A nanobody against a bacterial GCN5-like N-acetyltransferase

A tyrosine, flanked on each side by three alanines, stands out from a helix of the target, a bacterial GCN5-like N-acetyltransferase. A series of nanobody variants is ranked here against this site. All structures and outcomes are computed predictions, untested by experiment.

Target sequence: MFKMHQAGEADAEAVASLFEELIGEIIERAGGTTAAAFELGESAKLCGRLLASGSYRVWLAVAEEGGEPAGFLSVHDSASLYAGGAFGIIQELYVRPAYRSHGLGRQLIEVAAAYAAAVGWKRLEVCTPPLPAFDRSLEFYKREGFEVTGGRKMKRMIQHQDL

Starting binder: EVQLVESGGGLVQPGGSLTLSCAASGSISSFRNKAWYRQAPGKKRELVAGILLGDVLVYADSVKGRFTISRDNAKNSVYLQMNSLRAEDTAVYYCAVWRVSRDPISHWGQGTLVTVSS

Backbone model:
């Protein structure tokens, strides 16, 4: 059994710890990636700022027994003509291995979907971690009602301005 | 059929507090989703706070830290504690409940006016 709540700044360390576990799993299974771009040890400070900004919404799941963090889902809003206006993007979804196979991933998706419905978003989007290493994640999202839209997520690093 | 009646609205100065109540004519324990929405003149109705999927609390960014939603299933009631009120919180506030998150909202109250003015 799990309890879920919308994370606040006080939850930043717990969320960041779960995020670091997720990134570590991705690196282990799909090979090295981006490297230093996210400075793993600084995740808690960044998480706190994102939670304070209001643009990074997180649901944190804790086990009812012991109260330890079990997983999280993060979402932010976006807008596009193709989605008919406002929609939600799931940025991270992670369930600790000890709590997998208890339906927690589905429960987190249902919270995001309930929130999306309550605020009038008509769709949720998500990208999988690298395939084929995470084909199970692809199949999970398909079972939860997501459809593959095509396209590859691509990035270009930009020299930031000091503003 | 369940009817919802809001109360507790009124005129209050900036920085003040109000508690809104939503009394249901019957049991609301089976409605997994309970929420407060508001509509200011000329604007769309927006979510203020919700209890979704039975126990997940959500808040609009503009009210986070100032408003608290709660419920009392034994009294068939939903509450909204509003603190540190601002002029932009002026709106008609509506209580809503529905059973399944993906279904349309099935029950709305008639609304209670909150005016925050110096």
């Amino acid at each position: 059994m799990f309890k879920m709540h919308q994370a606040g700044e006080a939850d930043a360390e717990a969320v960041a710890s779960l995020f670091e576990e997720l990134i570590g799993e991705i690196i282990e299974r799909a090979g090295g990636t981006t490297a230093a771009a996210f400075e793993l040890g600084e995740s808690a400070k960044l998480c706190g700022r994102l939670l304070a900004s209001g643009s990074y919404r997180v649901w944190l799941a804790v086990a009812e027994e012991g109260g330890e963090p079990a997983g999280f889902l993060s979402v932010h809003d976006s807008a596009s003509l193709y989605a008919g206006g406002a929609f939600g993007i799931i940025q991270e979804l992670y369930v600790r291995p000890a709590y997998r196979s208890h339906g927690l991933g589905r429960q987190l998706i249902e919270v995001a979907a309930a929130y999306a419905a309550a605020v009038g978003w008509k769709r949720l989007e998500v990208c999988t971690p690298p395939l084929p290493a995470f084909d199970r994640s692809l199949e999970f999202y398909k079972r939860e009602g997501f459809e593959v839209t095509g396209g590859r997520k691509m990035k270009r690093m930009i020299q930031h301005q000091d503003l | 059929e369940v009817q919802l009646v809001e109360s507790g609205g009124g005129l209050v100065q900036p920085g003040g507090s109000l508690t809104l109540s939503c009394a249901a004519s019957g049991s609301i324990s089976s409605f997994r989703n309970k929420a407060w929405y508001r509509q200011a003149p000329g604007k769309k109705r927006e979510l203020v706070a919700g209890i979704l999927l039975g126990d997940v609390l959500v808040y609009a960014d503009s009210v986070k830290g100032r408003f608290t939603i709660s419920r009392d299933n034994a009294k068939n009631s939903v509450y909204l504690q509003m603190n540190s009120l601002r002029a932009e919180d002026t709106a008609v506030y509506y209580c809503a409940v529905w059973r399944v998150s993906r279904d349309p909202i099935s029950h709305w109250g008639q609304g209670t006016l909150v005016t925050v003015s110096s």

Numbering is sequential along each chain. The tyrosine is target Y115, and the binder's CDR2 loop lies along its helix, with support from CDR3 and the framework. Each round makes substitutions in the parent sequence, the best binder so far, and is judged against it.

Round 1 makes D55G in CDR2, where the aspartate has no stable contact with the target. The substitution is expected to lower affinity and is dropped. Glycine makes no contact either, and although packing increases elsewhere, binder Y59 loses its backbone hydrogen bond to target Q6. Glycine may leave the loop too flexible.

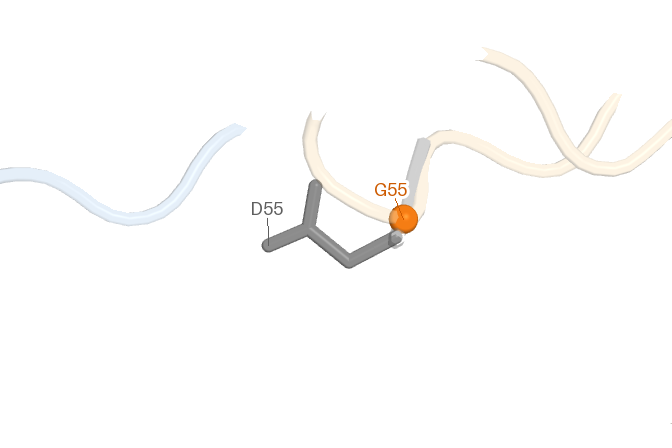
D55G is shown with the old side chain gray and the new residue orange; target residues, blue in close-ups, are too distant to appear. Only one of the repeated predictions is pictured each time, with dashes for its possible hydrogen bonds; the text counts only contacts that most of the models share.

Round 2 makes L52T at a CDR2 leucine that rests against target A114 and Y115. The variant is predicted to bind far more loosely and is discarded. It has no reliable bound position. Threonine is probably too short and polar to cover this nonpolar patch.

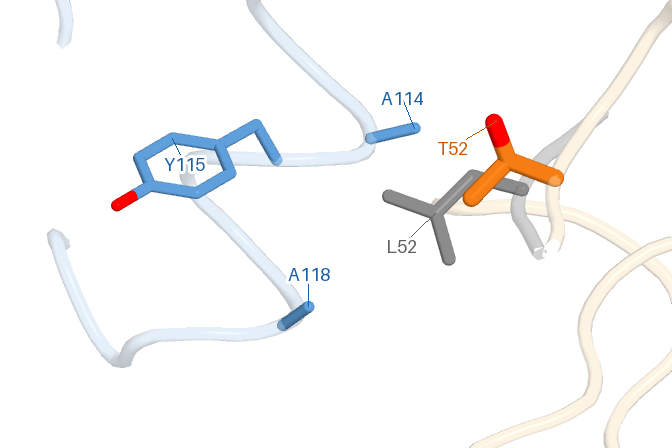
L52T is overlaid on the parent's pose beside target A114, Y115 and A118.

Round 3 makes G54F at a CDR2 glycine with no lasting target contact. The sequence containing it binds more tightly in the prediction and becomes the parent sequence. The ring lies against target M4, Q107 and V111, while binder L53 gives up target V111 and A114. Burying more nonpolar surface probably outweighs that loss.

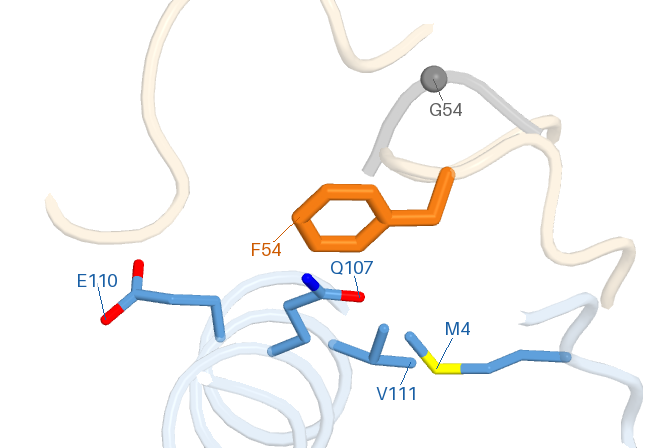
G54F is shown in the new pose with target M4, Q107, E110 and V111.

Round 4 makes D55N, removing the charge from the aspartate that sits clear of the target. Predicted affinity stays about the same, and the parent sequence is kept. Asparagine only grazes target M4, suggesting that the charge here matters little.

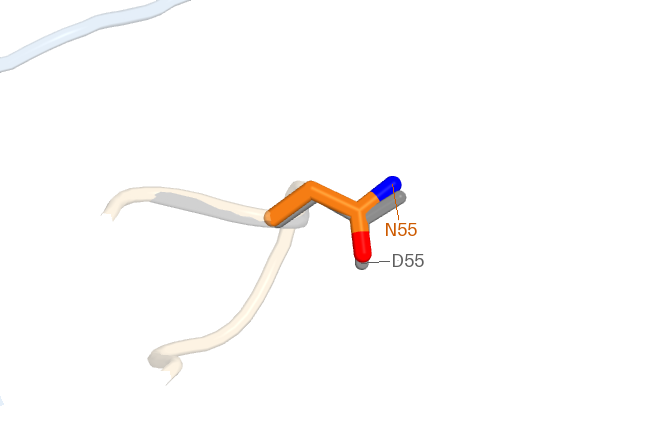
D55N is shown with no target residue near enough to draw.

Round 5 makes R102H in CDR3, where the arginine forms a salt bridge with target E110 and a hydrogen bond to the backbone of target E144. The substitution is modelled as roughly neutral for binding and is not adopted. Histidine keeps neither interaction. An exposed ion pair may barely repay the cost of shedding water.

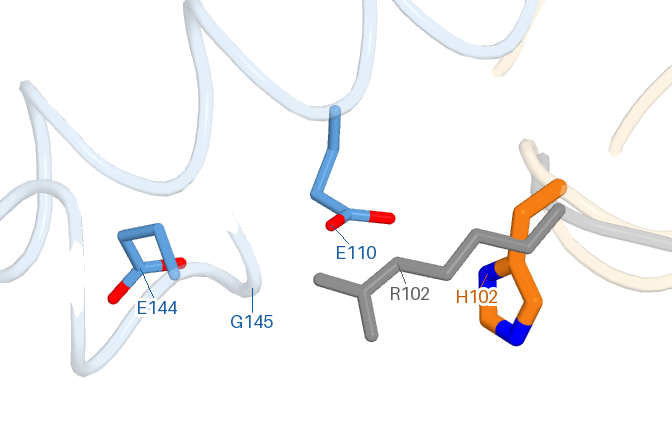
R102H is shown with target E110, E144 and G145.

Round 6 makes L52V+S101R. The leucine covers target A114 and Y115, while the CDR3 serine hydrogen-bonds to target E110 and touches A113 and A114. The predicted consequence is greatly weakened binding, and the pair is dropped. No dependable complex emerges. Valine may be too short or arginine too bulky, but their effects cannot be separated.

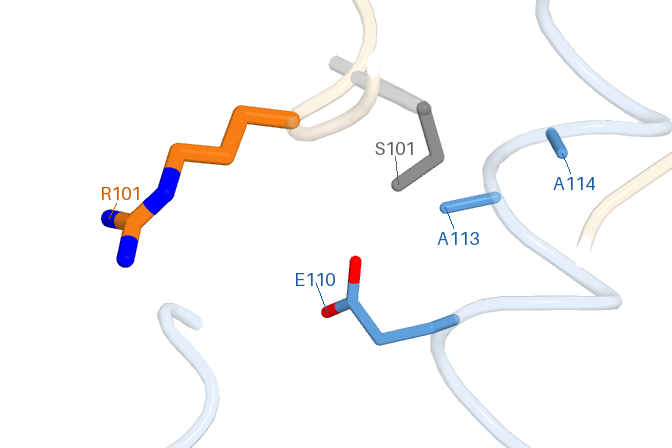
S101R is overlaid on the parent's pose beside target E110, A113 and A114.

Round 7 makes V56Y at a CDR2 valine nestled against target M4 and V111. The substitution is expected to lower affinity sharply, so valine stays. The variant's placement is uncertain, perhaps because a large ring fits poorly where a compact side chain sits.

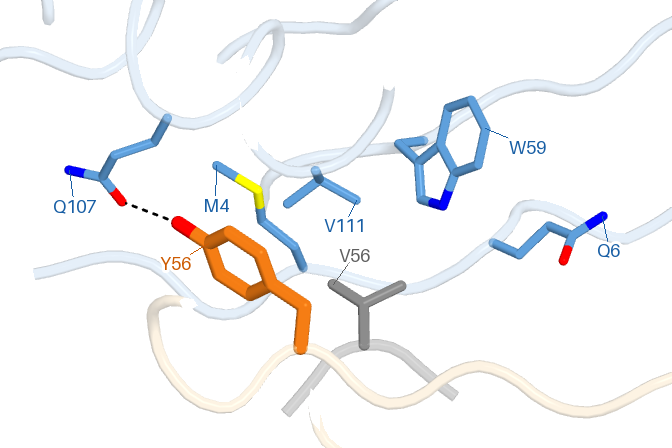
V56Y is shown with target M4, Q6, W59, Q107 and V111.

Round 8 makes F54S+S101L, replacing the ring on target M4, Q107 and V111 and the serine beside target E110, A113 and A114. This binder is predicted to hold the target far more loosely and is set aside. It finds no convincing orientation. Loss of the ring and crowding at binder position 101 are both plausible causes.

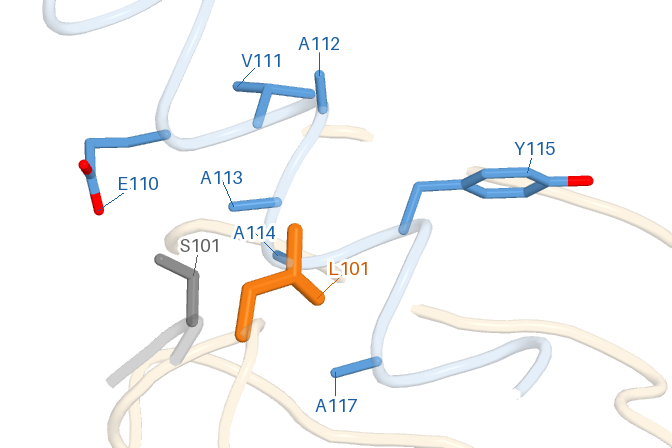
S101L is overlaid on the parent's pose near target E110, A113, A114 and their neighbours.

Round 9 makes S101G+P104V, replacing that same serine and a CDR3 proline with no steady partner. The sequence containing both is computed to bind more tightly and becomes the parent sequence. Binder G101 hydrogen-bonds to target E110 through its backbone, V104 brushes target A117, and binder V100 now meets target E110. Binder K64 also no longer lies near the like-charged target R57. The loop may settle better against the helix, though neither substitution can be credited alone.

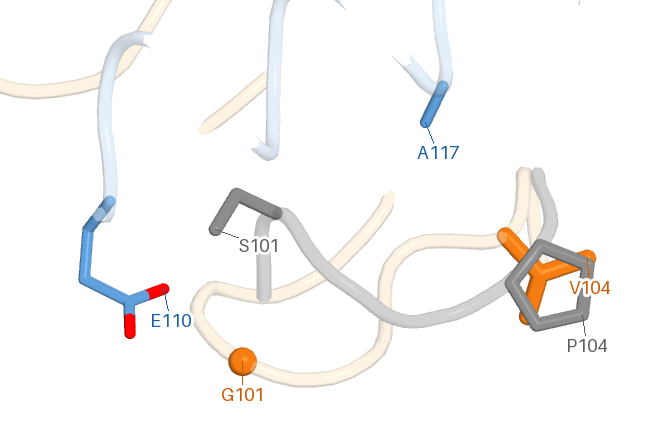
S101G+P104V is shown in the new pose with target E110 and A117.

Round 10 makes L52Y+L53N. The first leucine contacts target A114 and Y115, and the second target E110 and V111. With this pair, affinity is expected to fall steeply, and both leucines stay. The complex cannot be modelled with confidence. Added bulk at 52, added polarity at 53, or both may spoil the fit to the helix.

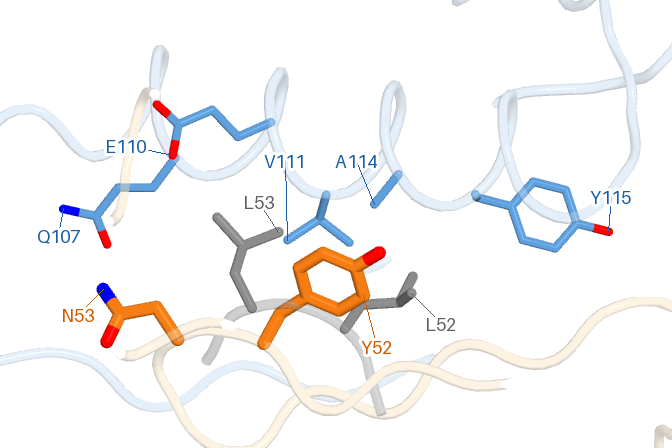
L52Y+L53N is shown with target Q107, E110, V111, A114 and Y115.

Round 11 makes V56D+W98M. The valine touches target M4 and V111, and the CDR3 tryptophan covers target A117 and A118. Applied to the parent sequence, the pair strongly disfavors predicted binding and is rejected. Aspartate hydrogen-bonds to target Q6 and W59 but leaves the valine's partners, while methionine reaches only target A117. The new bonds probably fail to repay the lost nonpolar contact.

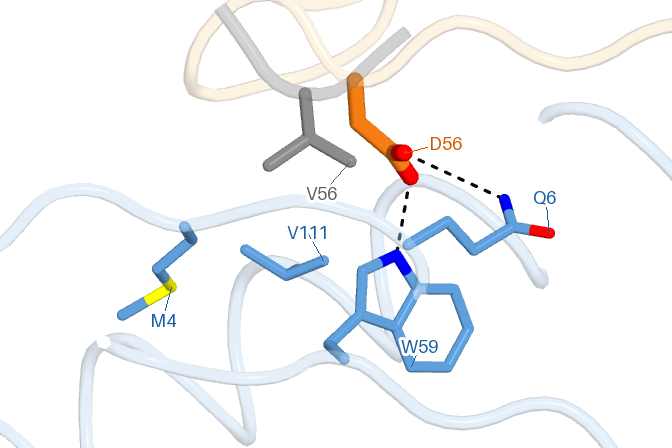
V56D is shown with target M4, Q6, W59 and V111.

Round 12 makes V56Y+D103L, changing the same valine and a CDR3 aspartate that skims target A113 and A117. The computed consequence is much weaker binding, and the parent sequence stands. Tyrosine hydrogen-bonds to target Q6 and W59 and keeps V111 but loses M4, while leucine meets target A113. Round 7 points to the tyrosine as the likely cause, despite its new bonds.

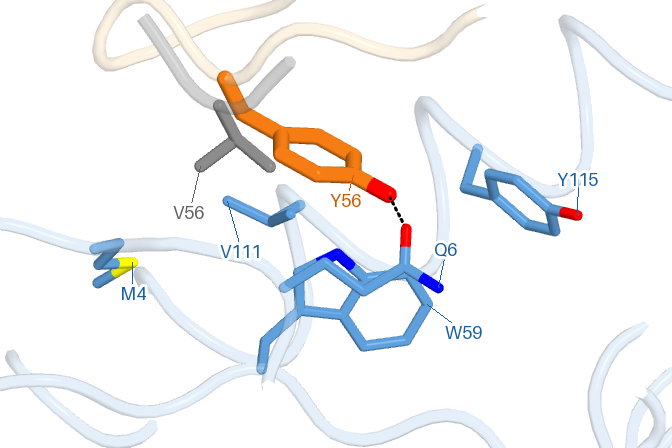
V56Y is shown with target M4, Q6, W59, V111 and Y115.

Round 13 makes L53V at the leucine lying on target E110 and V111. The substitution is expected to raise affinity and is carried forward. Valine keeps both partners, and binder G101 loses its bond to target E110, so the contacts do not explain the gain. A side chain with fewer conformations may cost less to immobilize.

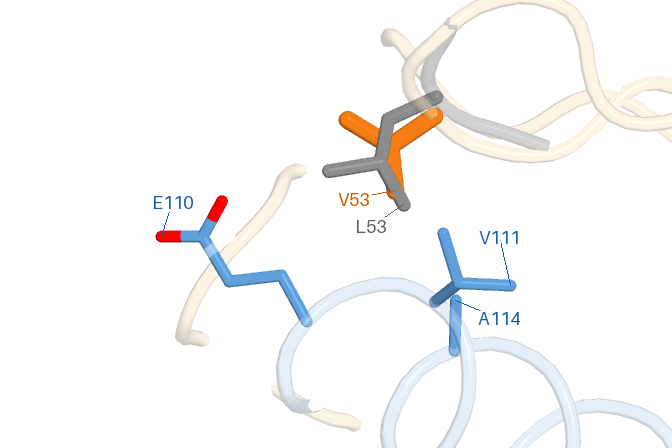
L53V is shown with target E110, V111 and A114.

Round 14 makes F54G+D103T. The ring now rests on target M4, Q107 and E110, and the aspartate lightly touches target A113 and A117. The variant is predicted to bind more loosely and is dropped. Glycine scarcely reaches target M4, and threonine grazes target A117. In light of round 3, the missing ring is the likelier cause.

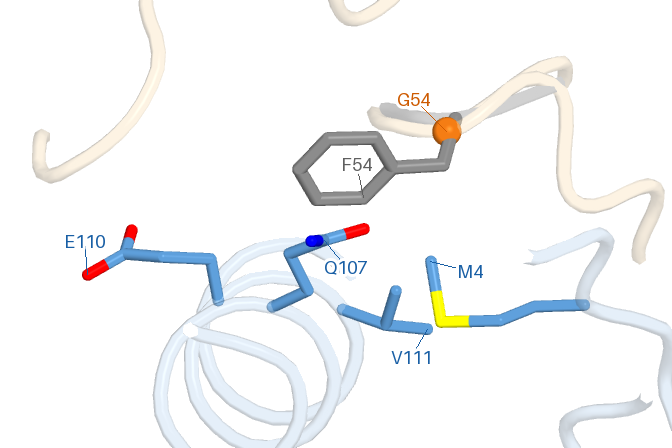
F54G is shown with target M4, Q107, E110 and V111.

Round 15 makes L52I+V104Y, at the leucine on target A114 and Y115 and the valine brushing target A117. The sequence containing them is modelled as binding more loosely and is not kept. Both new residues retain those partners, although binder V100 loses target E110. The contacts explain little, but isoleucine's branching may suit the patch less well.

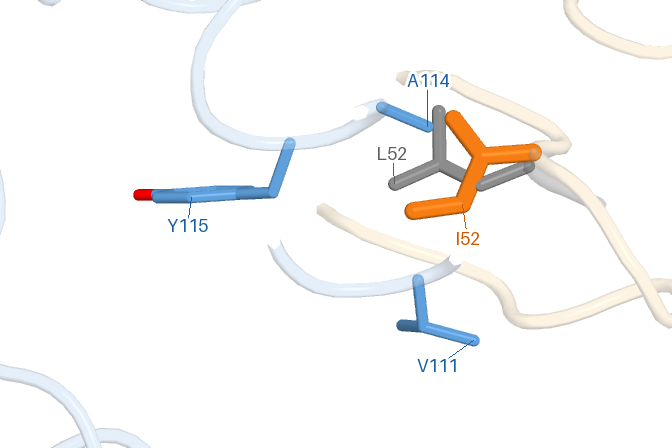
L52I is shown with target V111, A114 and Y115.

Round 16 makes F54Y+S106F, at the ring on target M4, Q107 and E110 and a CDR3 serine without a stable contact. Affinity is expected to increase, and both substitutions are adopted. Tyrosine keeps the ring's partners and adds a hydrogen bond to target E110. Binder F106 and V104 take over target A117 from binder W98, which now hydrogen-bonds to the backbone of target A114. Either the hydroxyl or the rearranged CDR3 packing could account for the gain.

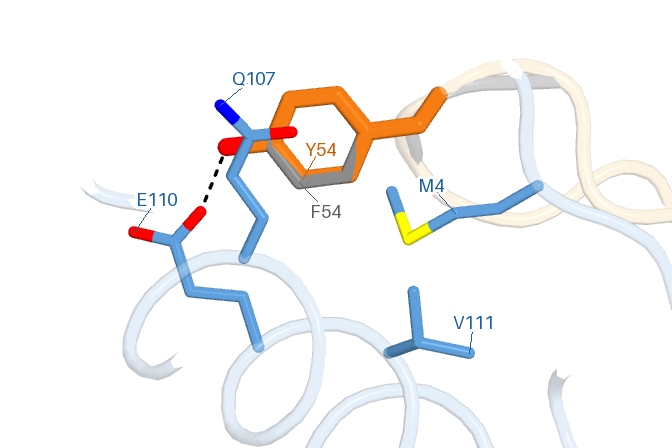
F54Y is shown with target M4, Q107, E110 and V111.

The best design overall carries L53V+G54Y+S101G+P104V+S106F. It is predicted to bind far better than the starting binder, with a confidently modelled interface.

Final binder: EVQLVESGGGLVQPGGSLTLSCAASGSISSFRNKAWYRQAPGKKRELVAGILVYDVLVYADSVKGRFTISRDNAKNSVYLQMNSLRAEDTAVYYCAVWRVGRDVIFHWGQGTLVTVSS

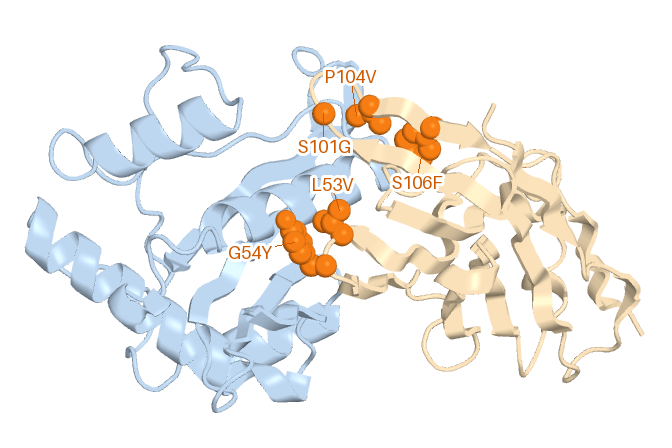
The final complex shows the target in pale blue and the binder in pale orange, with side chains that differ from the start as orange spheres.

The predictions favor a binder that covers the alanine-rich helix with closely fitted nonpolar side chains. In CDR2 this means leucine at 52 against target A114 and Y115, valine at 53 against target E110 and V111, an aromatic ring at 54 over target M4 and Q107, and a compact valine at 56. Binder V58 adds contact with target Y115, and framework Y37 hydrogen-bonds to the backbone of target A118. In CDR3, W98, V100, V104 and F106 cover the target's alanines, with glycine at 101, though none of these positions is tested alone.

The predictions disfavor threonine at binder position 52, glycine at 55 and tyrosine at 56. On the weaker evidence of paired substitutions, they also disfavor the other replacements tried at 52, aspartate at 56 and bulky residues at 101. The charges at 55 and 102 appear dispensable, and new hydrogen bonds seem worthwhile only where the nonpolar fit is preserved.